# Fitting a minibinder to ribosomal protein uL23

A leucine near the C-terminus of uL23, a protein of the bacterial large ribosomal subunit, sat ringed by hydrophobic side chains from a 66-residue helical minibinder. Around it, the target offered more nonpolar surface, charged side chains and exposed backbone.

Target: MKLAVILKRAILTERSVRATPAGVYTFEVDPAATKGEIGAAVERLFKVKVVRVRTAMLEGKTKRVGRLKREITGSRRKKASVRLAPGQTIALFQTEGEGKV

Starting binder: PSMFDEIMMAIEEGKRRGSFQMTLNGLERIYRRVRSDEDKDIVFVMMMFVRQILRSPRIARLLLQQ

This is the structural model for those sequences.
Amino acid sequence: MKLAVILKRAILTERSVRATPAGVYTFEVDPAATKGEIGAAVERLFKVKVVRVRTAMLEGKTKRVGRLKREITGSRRKKASVRLAPGQTIALFQTEGEGKV
Amino acid sequence: PSMFDEIMMAIEEGKRRGSFQMTLNGLERIYRRVRSDEDKDIVFVMMMFVRQILRSPRIARLLLQQ
Repeated sequence: MKLAVILKRAILTERSVRATPAGVYTFEVDPAATKGEIGAAVERLFKVKVVRVRTAMLEGKTKRVGRLKREITGSRRKKASVRLAPGQTIALFQTEGEGKV
Repeated sequence: PSMFDEIMMAIEEGKRRGSFQMTLNGLERIYRRVRSDEDKDIVFVMMMFVRQILRSPRIARLLLQQ
């Protein structure tokens, strides 16, 4: 299975970025992906060990389309929070120095 | 150096220089060179995440802070 099918995007907000020193990283994932598949994808992609995966289903975004502003609800989304083994980080999403041991 | 080492060097160089565009440029060079479908998939996803960061200057700045 392709990694891009499982890991659709990173969830990058000020809150999620501030969780990265604690080894926690948040992604939007394929709604059909299991915790095991998500963990394995992160381990393959970043060469890290994943000790916990938590998921939550989110409602799709409602948007207006056409001149009549009809509402359409998009596909449901799935969010995953991934915790790495102690002492491991993902450099791409890691902030430097703040509160870091 | 392994492909993973090259990816890490591209990330670290871009962070050191304050430019995720440099990271993306480095990843693109790796992508053109790697041959297996598995390696292309890994680099492609890395590029996808870097492009995502580039779309949010506020987040990019946060990740580059000391």

That leucine was target Leu92. Each round mutated the best binder so far, called the parent. All structures and changes in binding came from computation, not measurement.

## 1. Ile42Leu+Phe49Tyr

On binder helix 3, Ile42 touched target Leu45, while Phe49 nestled among target Arg9, Ala10, Phe27, Leu45, Phe46, Leu92 and Phe93. The prediction classed the mutant as affinity-reducing.

Both replacements kept those contacts, and Tyr49 hydrogen-bonded to the target's Leu7 backbone, but binder Asp41 lost target Leu3. Burying a hydroxyl may have cost more than the new bond repaid.

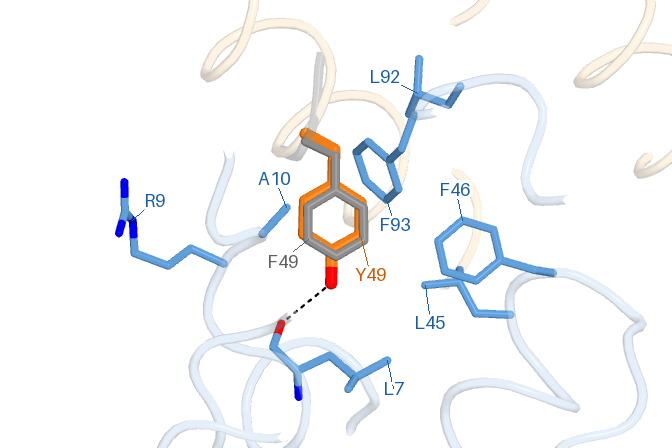
Phe49Tyr, old side chain gray and new orange, with target Leu7, Phe46, Leu92 and their neighbors in blue. Only one of the repeated predictions is pictured each time, with dashes for its possible hydrogen bonds; the text goes by what most predictions agree on, which may be fewer bonds.

## 2. Ser56Met

Ser56, in the loop after binder helix 3, had no steady target contact. With methionine there, the parent was predicted to be outperformed, and the mutant replaced it.

Met56 took over target Leu12 from binder Ile53. Its long, nonpolar side chain probably covered that leucine better.

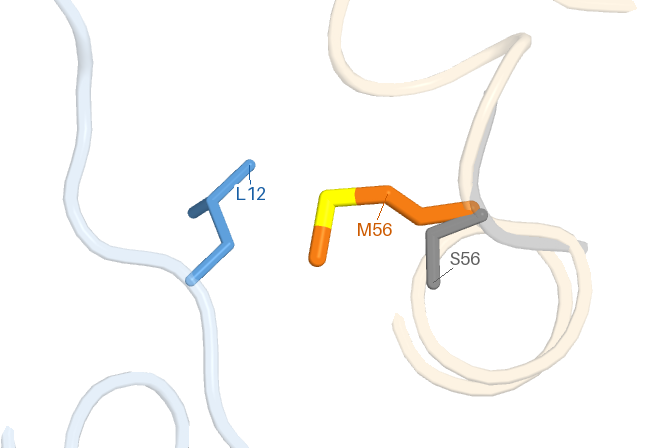
Ser56Met beside target Leu12.

## 3. Ile42Gln+Ile59Thr

Binder Ile42 rested on target Leu45, and Ile59, in helix 4, on target Leu12 and Thr13. As far as modelled binding went, the pair was detrimental.

Gln42 shifted to target Leu3, Thr59 made no lasting contact, and binder Leu63 lost target Phe93. Polar replacements seemed ill suited to these greasy surfaces.

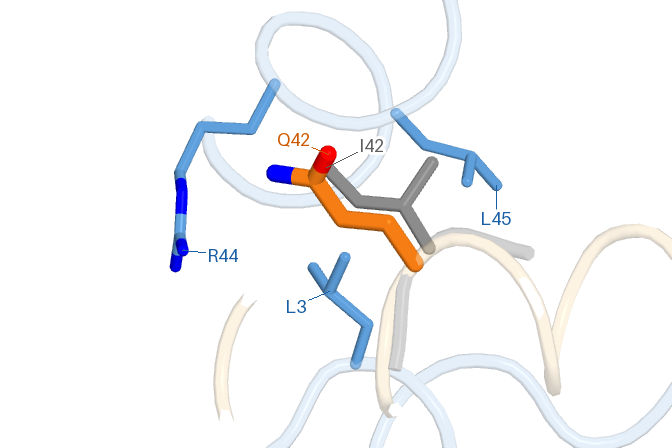
Ile42Gln with target Leu3, Arg44 and Leu45.

## 4. Gln66Ile

The binder's last residue, Gln66, grazed target Glu96. With isoleucine in its place, affinity was expected to decrease.

Ile66 found no steady partner, perhaps because a hydrocarbon offers little to a carboxylate.

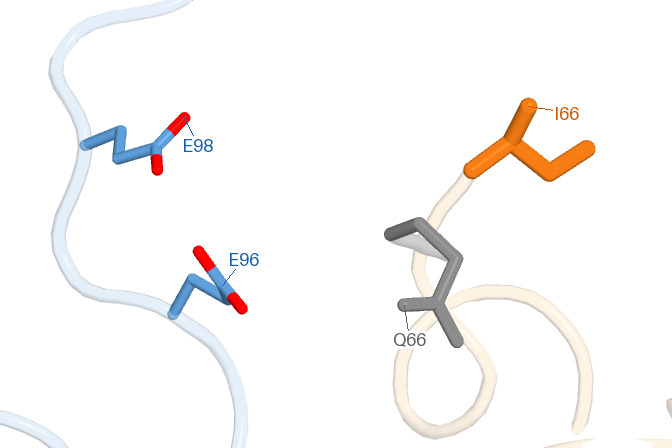
Gln66Ile near target Glu96 and Glu98.

## 5. Asp41Glu+Met46Trp

In the parent's helix 3, Asp41 touched target Lys2, and Met46 lay against target Leu45 and Phe46. The mutant was computed to be affinity-enhancing and became the parent.

The longer Glu41 hydrogen-bonded to the target's Leu3 backbone and formed a salt bridge with its Arg44. Trp46 kept methionine's contacts, reached target Leu92 and bonded to the target's Leu45 backbone. Extra reach plausibly helped, though neither mutation was tested alone.

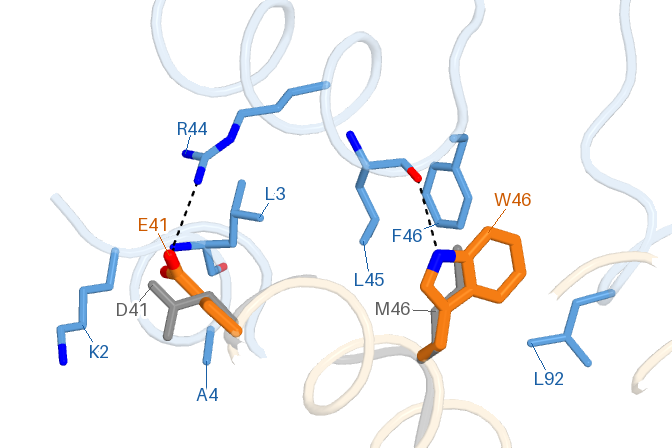
Asp41Glu+Met46Trp with target residues including Leu3, Arg44, Leu45 and Leu92.

## 6. Phe4Leu+Ile42Asn

Phe4, in binder helix 1, leaned on target Phe46 and Lys47, while Ile42 now only brushed target Leu3 and Leu45. The parent was predicted to remain the better binder.

Asn42 touched target Leu45, but Leu4 lost target Phe46, and binder Trp46 lost its hydrogen bond. The ring at position 4 may have braced this corner.

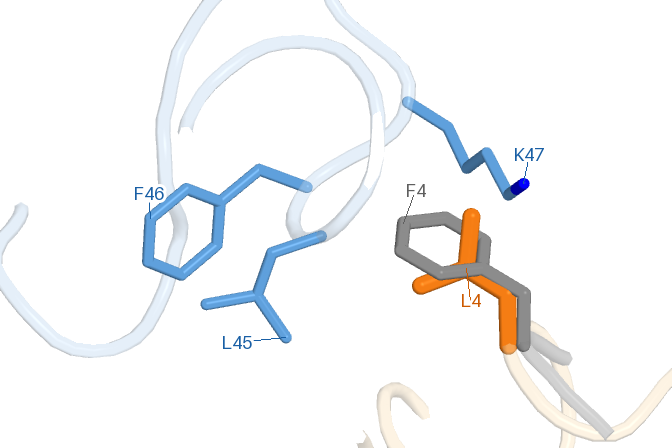
Phe4Leu with target Leu45, Phe46 and Lys47.

## 7. Glu38Asn

Glu38, in binder helix 3, formed a salt bridge with target Arg44. For predicted binding, the mutation was neutral, so the parent stayed.

Asn38 hydrogen-bonded to the same arginine, suggesting that an uncharged polar partner sufficed.

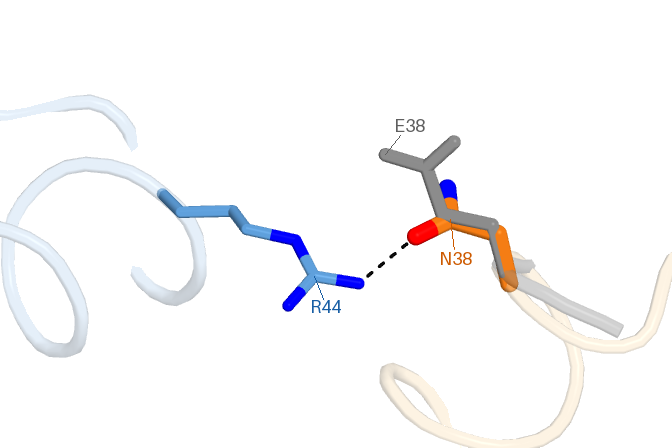
Glu38Asn beside target Arg44.

## 8. Phe20Gln+Met48Val

Phe20, in binder helix 2, pressed against target Leu92, and Met48, in helix 3, skimmed target Leu7 and Lys8. With both changed, affinity was expected to fall sharply.

Gln20 hardly reached Leu92, Val48 only brushed Lys8, and binder Lys15 lost its bond to target Gln94's backbone. Uncovering the leucine was one likely cost.

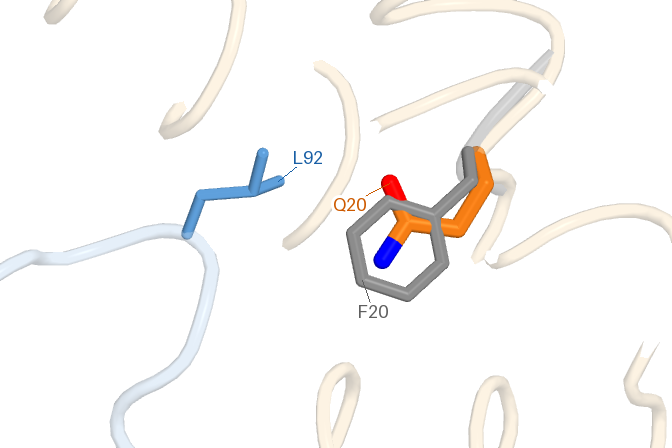
Phe20Gln beside target Leu92.

## 9. Met48Arg+Phe49Leu

Binder Met48 still skimmed target Leu7 and Lys8, while Phe49 touched target Arg9, Ala10, Phe27, Phe46 and Phe93. The prediction was affinity-enhancing, and both mutations were carried forward.

Arg48 hydrogen-bonded to the backbone of target Ala4 and Leu7, and binder Glu41 and Phe44 gained contact with Ala4. Leu49 kept only Arg9 and Phe46. Arginine's donors suit exposed carbonyls, and the smaller leucine may have let helix 3 settle, but their contributions were not separated.

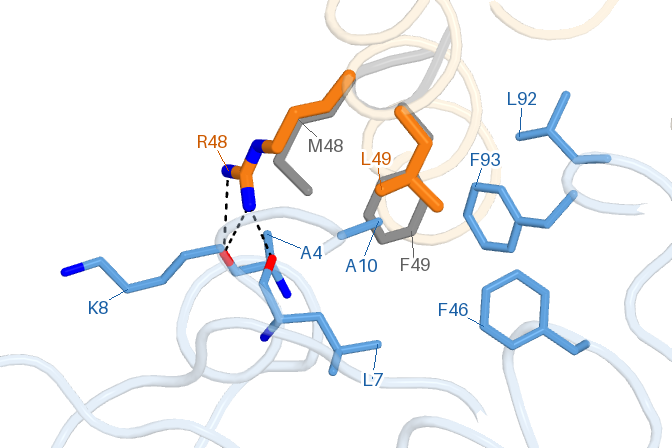
Met48Arg+Phe49Leu with target residues including Ala4, Leu7 and Phe46.

## 10. Met8Gln

Met8, in binder helix 1, lightly touched target Ala91. Against the glutamine mutant, the parent was modelled as the stronger binder.

Gln8 made the same faint contact, while contacts elsewhere were both gained and lost, leaving no clear explanation.

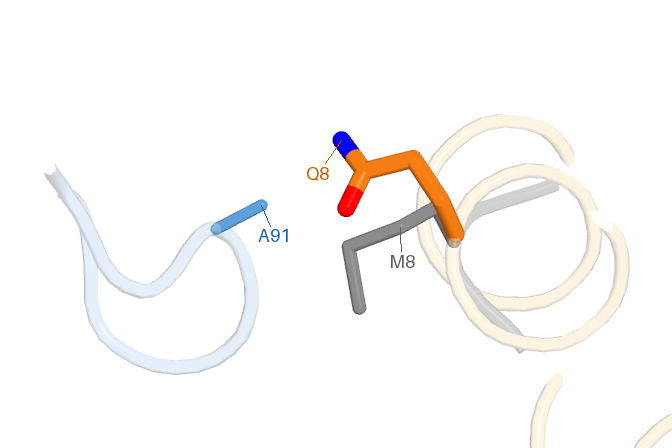
Met8Gln near target Ala91.

## 11. Phe20Tyr+Ile59Ala

Binder Phe20 covered target Leu92, and Ile59 now fitted among target Leu12, Thr13, Glu14 and Val17. In terms of computed binding, the pair was detrimental.

Tyr20 stayed on Leu92, although binder Ile11 left it. Ala59 lost all steady contact, probably because a methyl group could not span the gap.

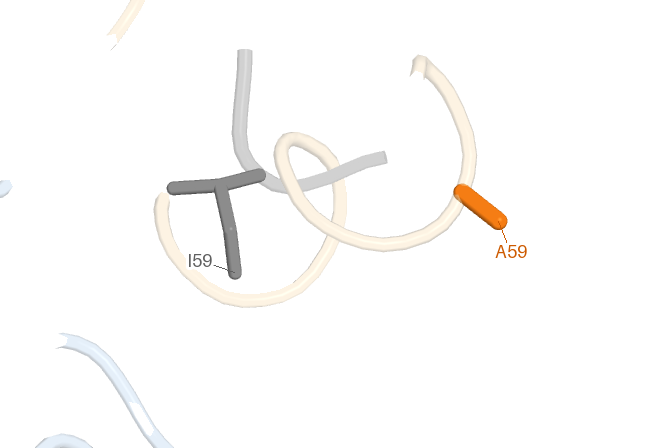
Ile59Ala, with the old binder overlaid on the new pose and no target residue close enough to draw.

## 12. Ile59Leu

Binder Ile59, with those same contacts, was next swapped for its isomer. Affinity was predicted to decrease.

Leu59 retained only target Leu12, and binder Leu62 and Leu63 came off target Val17. Shape apparently mattered beyond greasiness, with isoleucine's branching helping to seat helix 4.

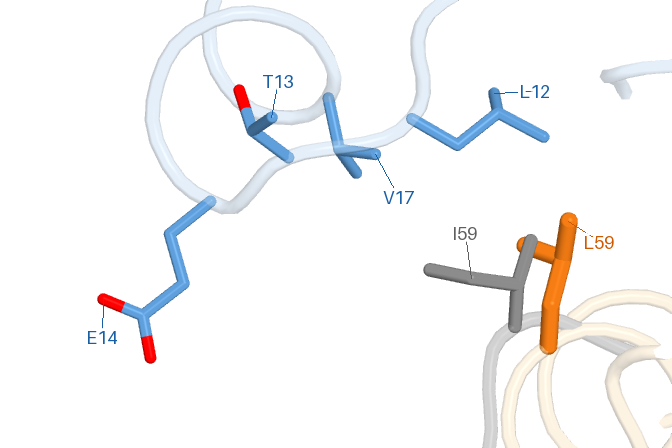
Ile59Leu with target Leu12, Thr13, Glu14 and Val17.

## 13. Glu12Lys

Glu12, in binder helix 1, had no stable target partner. The charge reversal was computed to be affinity-neutral and was not kept.

Lys12 found no partner either, so charge probably mattered little here.

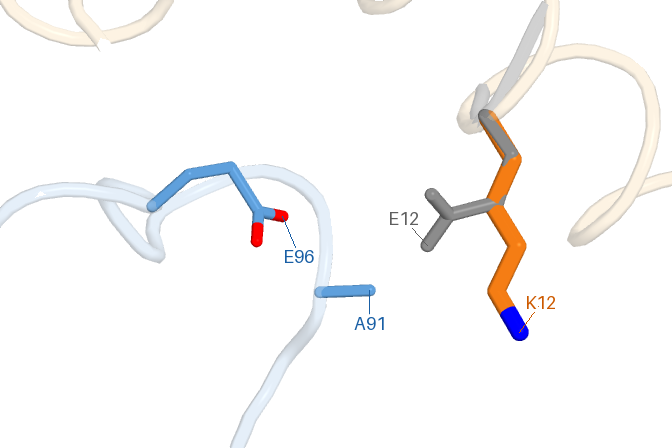
Glu12Lys with target Ala91 and Glu96.

## 14. Leu62Phe+Leu63Val

In binder helix 4, Leu62 touched target Glu14, Val17 and Arg18, and Leu63 bridged target Val17 and Phe93. The parent was expected to bind better than this mutant.

Phe62 held no steady contact, and Val63 kept only Val17. The ring may have been too bulky, the valine too short, or both.

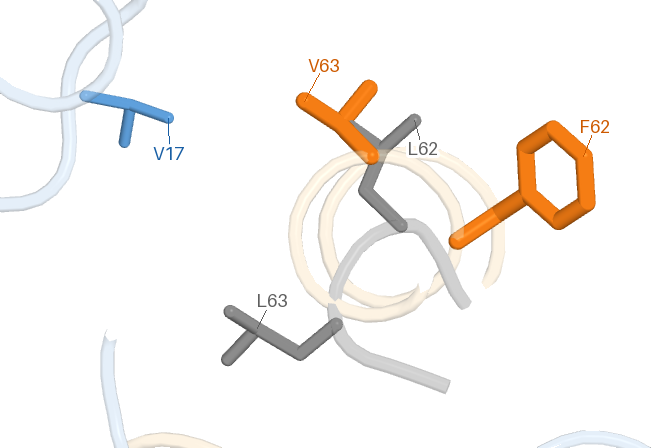
Leu62Phe+Leu63Val near target Val17, with the old binder overlaid on the new pose.

## 15. Glu41Lys+Leu63Ile

Binder Glu41 lay against target Lys2 and bonded to the Leu3 and Ala4 backbone, while binder Leu63 spanned target Val17 and Phe93. For modelled binding, the pair was severely detrimental.

Lys41 lost those bonds and brought a positive charge close to Lys2, and Ile63 lost Val17. Repulsion and lost hydrogen bonds probably contributed, since lysine cannot accept from backbone NH groups.

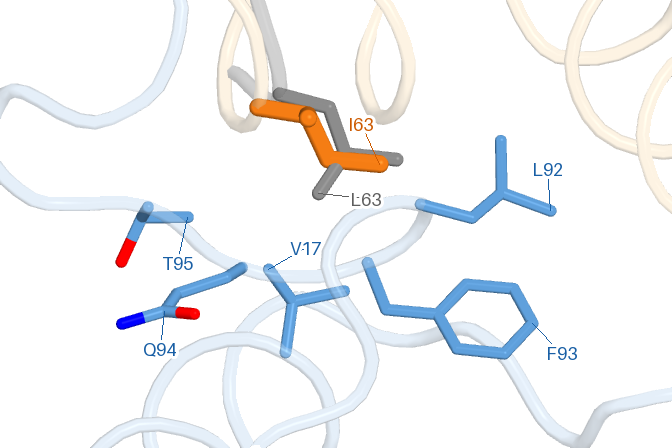
Leu63Ile with target Val17 and Leu92 through Thr95.

## 16. Lys15Met+Leu49Glu

Lys15, in binder helix 1, bonded to the backbone of target Ala91 and Gln94, and Leu49 touched target Arg9 and Phe46. With both mutated, predicted affinity dropped steeply.

The complex could not be modelled reliably, so the new contacts were unknown. Removing a hydrogen-bond donor and placing a charge in nonpolar surroundings were both plausible causes.

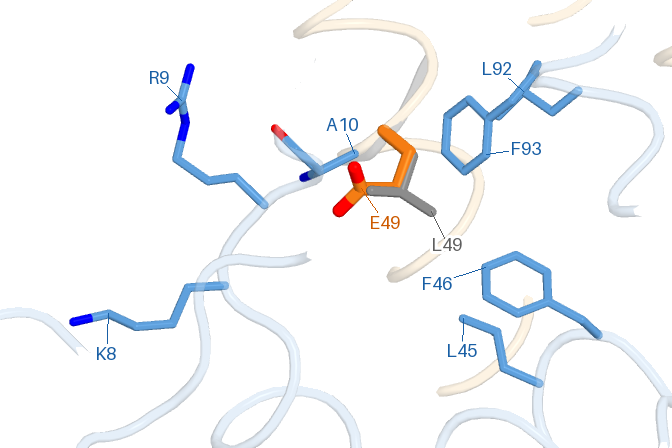
Leu49Glu overlaid on the earlier design's pose, with target residues including Arg9, Phe46 and Leu92.

## 17. Gln52Lys

Gln52, in binder helix 3, lay against target Arg9 and Ala10 and hydrogen-bonded to the latter's backbone. The prediction classed the mutant as affinity-reducing.

Lys52 lost that bond and sat near Arg9, likely trading attraction for repulsion.

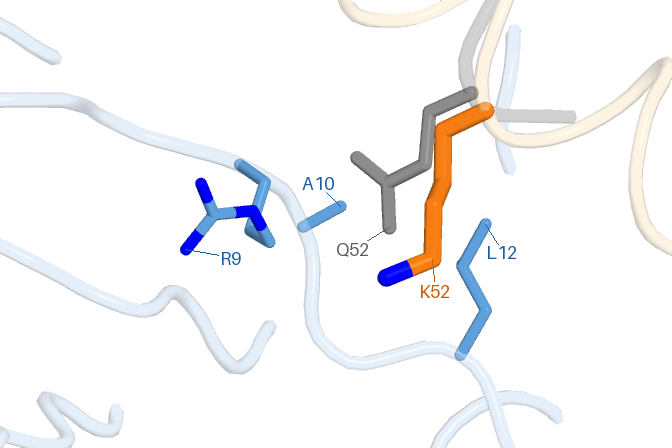
Gln52Lys with target Arg9, Ala10 and Leu12.

## What uL23 wants from a binder

The best design emerged in round 9 and carried Asp41Glu+Met46Trp+Met48Arg+Phe49Leu+Ser56Met. It was predicted to bind far better than the start, with a confidently modelled interface.

Final binder: PSMFDEIMMAIEEGKRRGSFQMTLNGLERIYRRVRSDEDKEIVFVWMRLVRQILRMPRIARLLLQQ

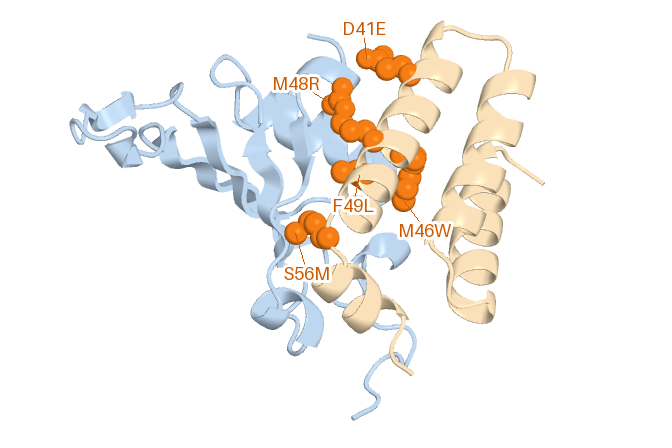
The final complex, target pale blue and binder pale orange, with side chains that differ from the start as orange spheres.

The predictions favored long polar side chains that reached the target's backbone: binder Glu41 and Arg48 along the target's N-terminal stretch, Gln52 at target Ala10, and Lys15 at target Ala91 and Gln94.

They also favored fitted hydrophobic cover. Binder Phe20 and Trp46 surrounded target Leu92 along with Ile11, Val50 and Ile53, while binder Phe4 and Leu49 met target Phe46. Binder Met56, Ile59, Leu62 and Leu63 covered the target's Leu12 and Val17 patch, where even leucine could not stand in for Ile59.

Binder positions 12 and 38 tolerated the substitutions tried. Although much of the evidence came from paired mutations, the predictions argued against shrinking the aromatics at binder positions 4 and 20, making 49 polar, reshaping helix 4's contact face, or placing lysine beside target Lys2 or Arg9.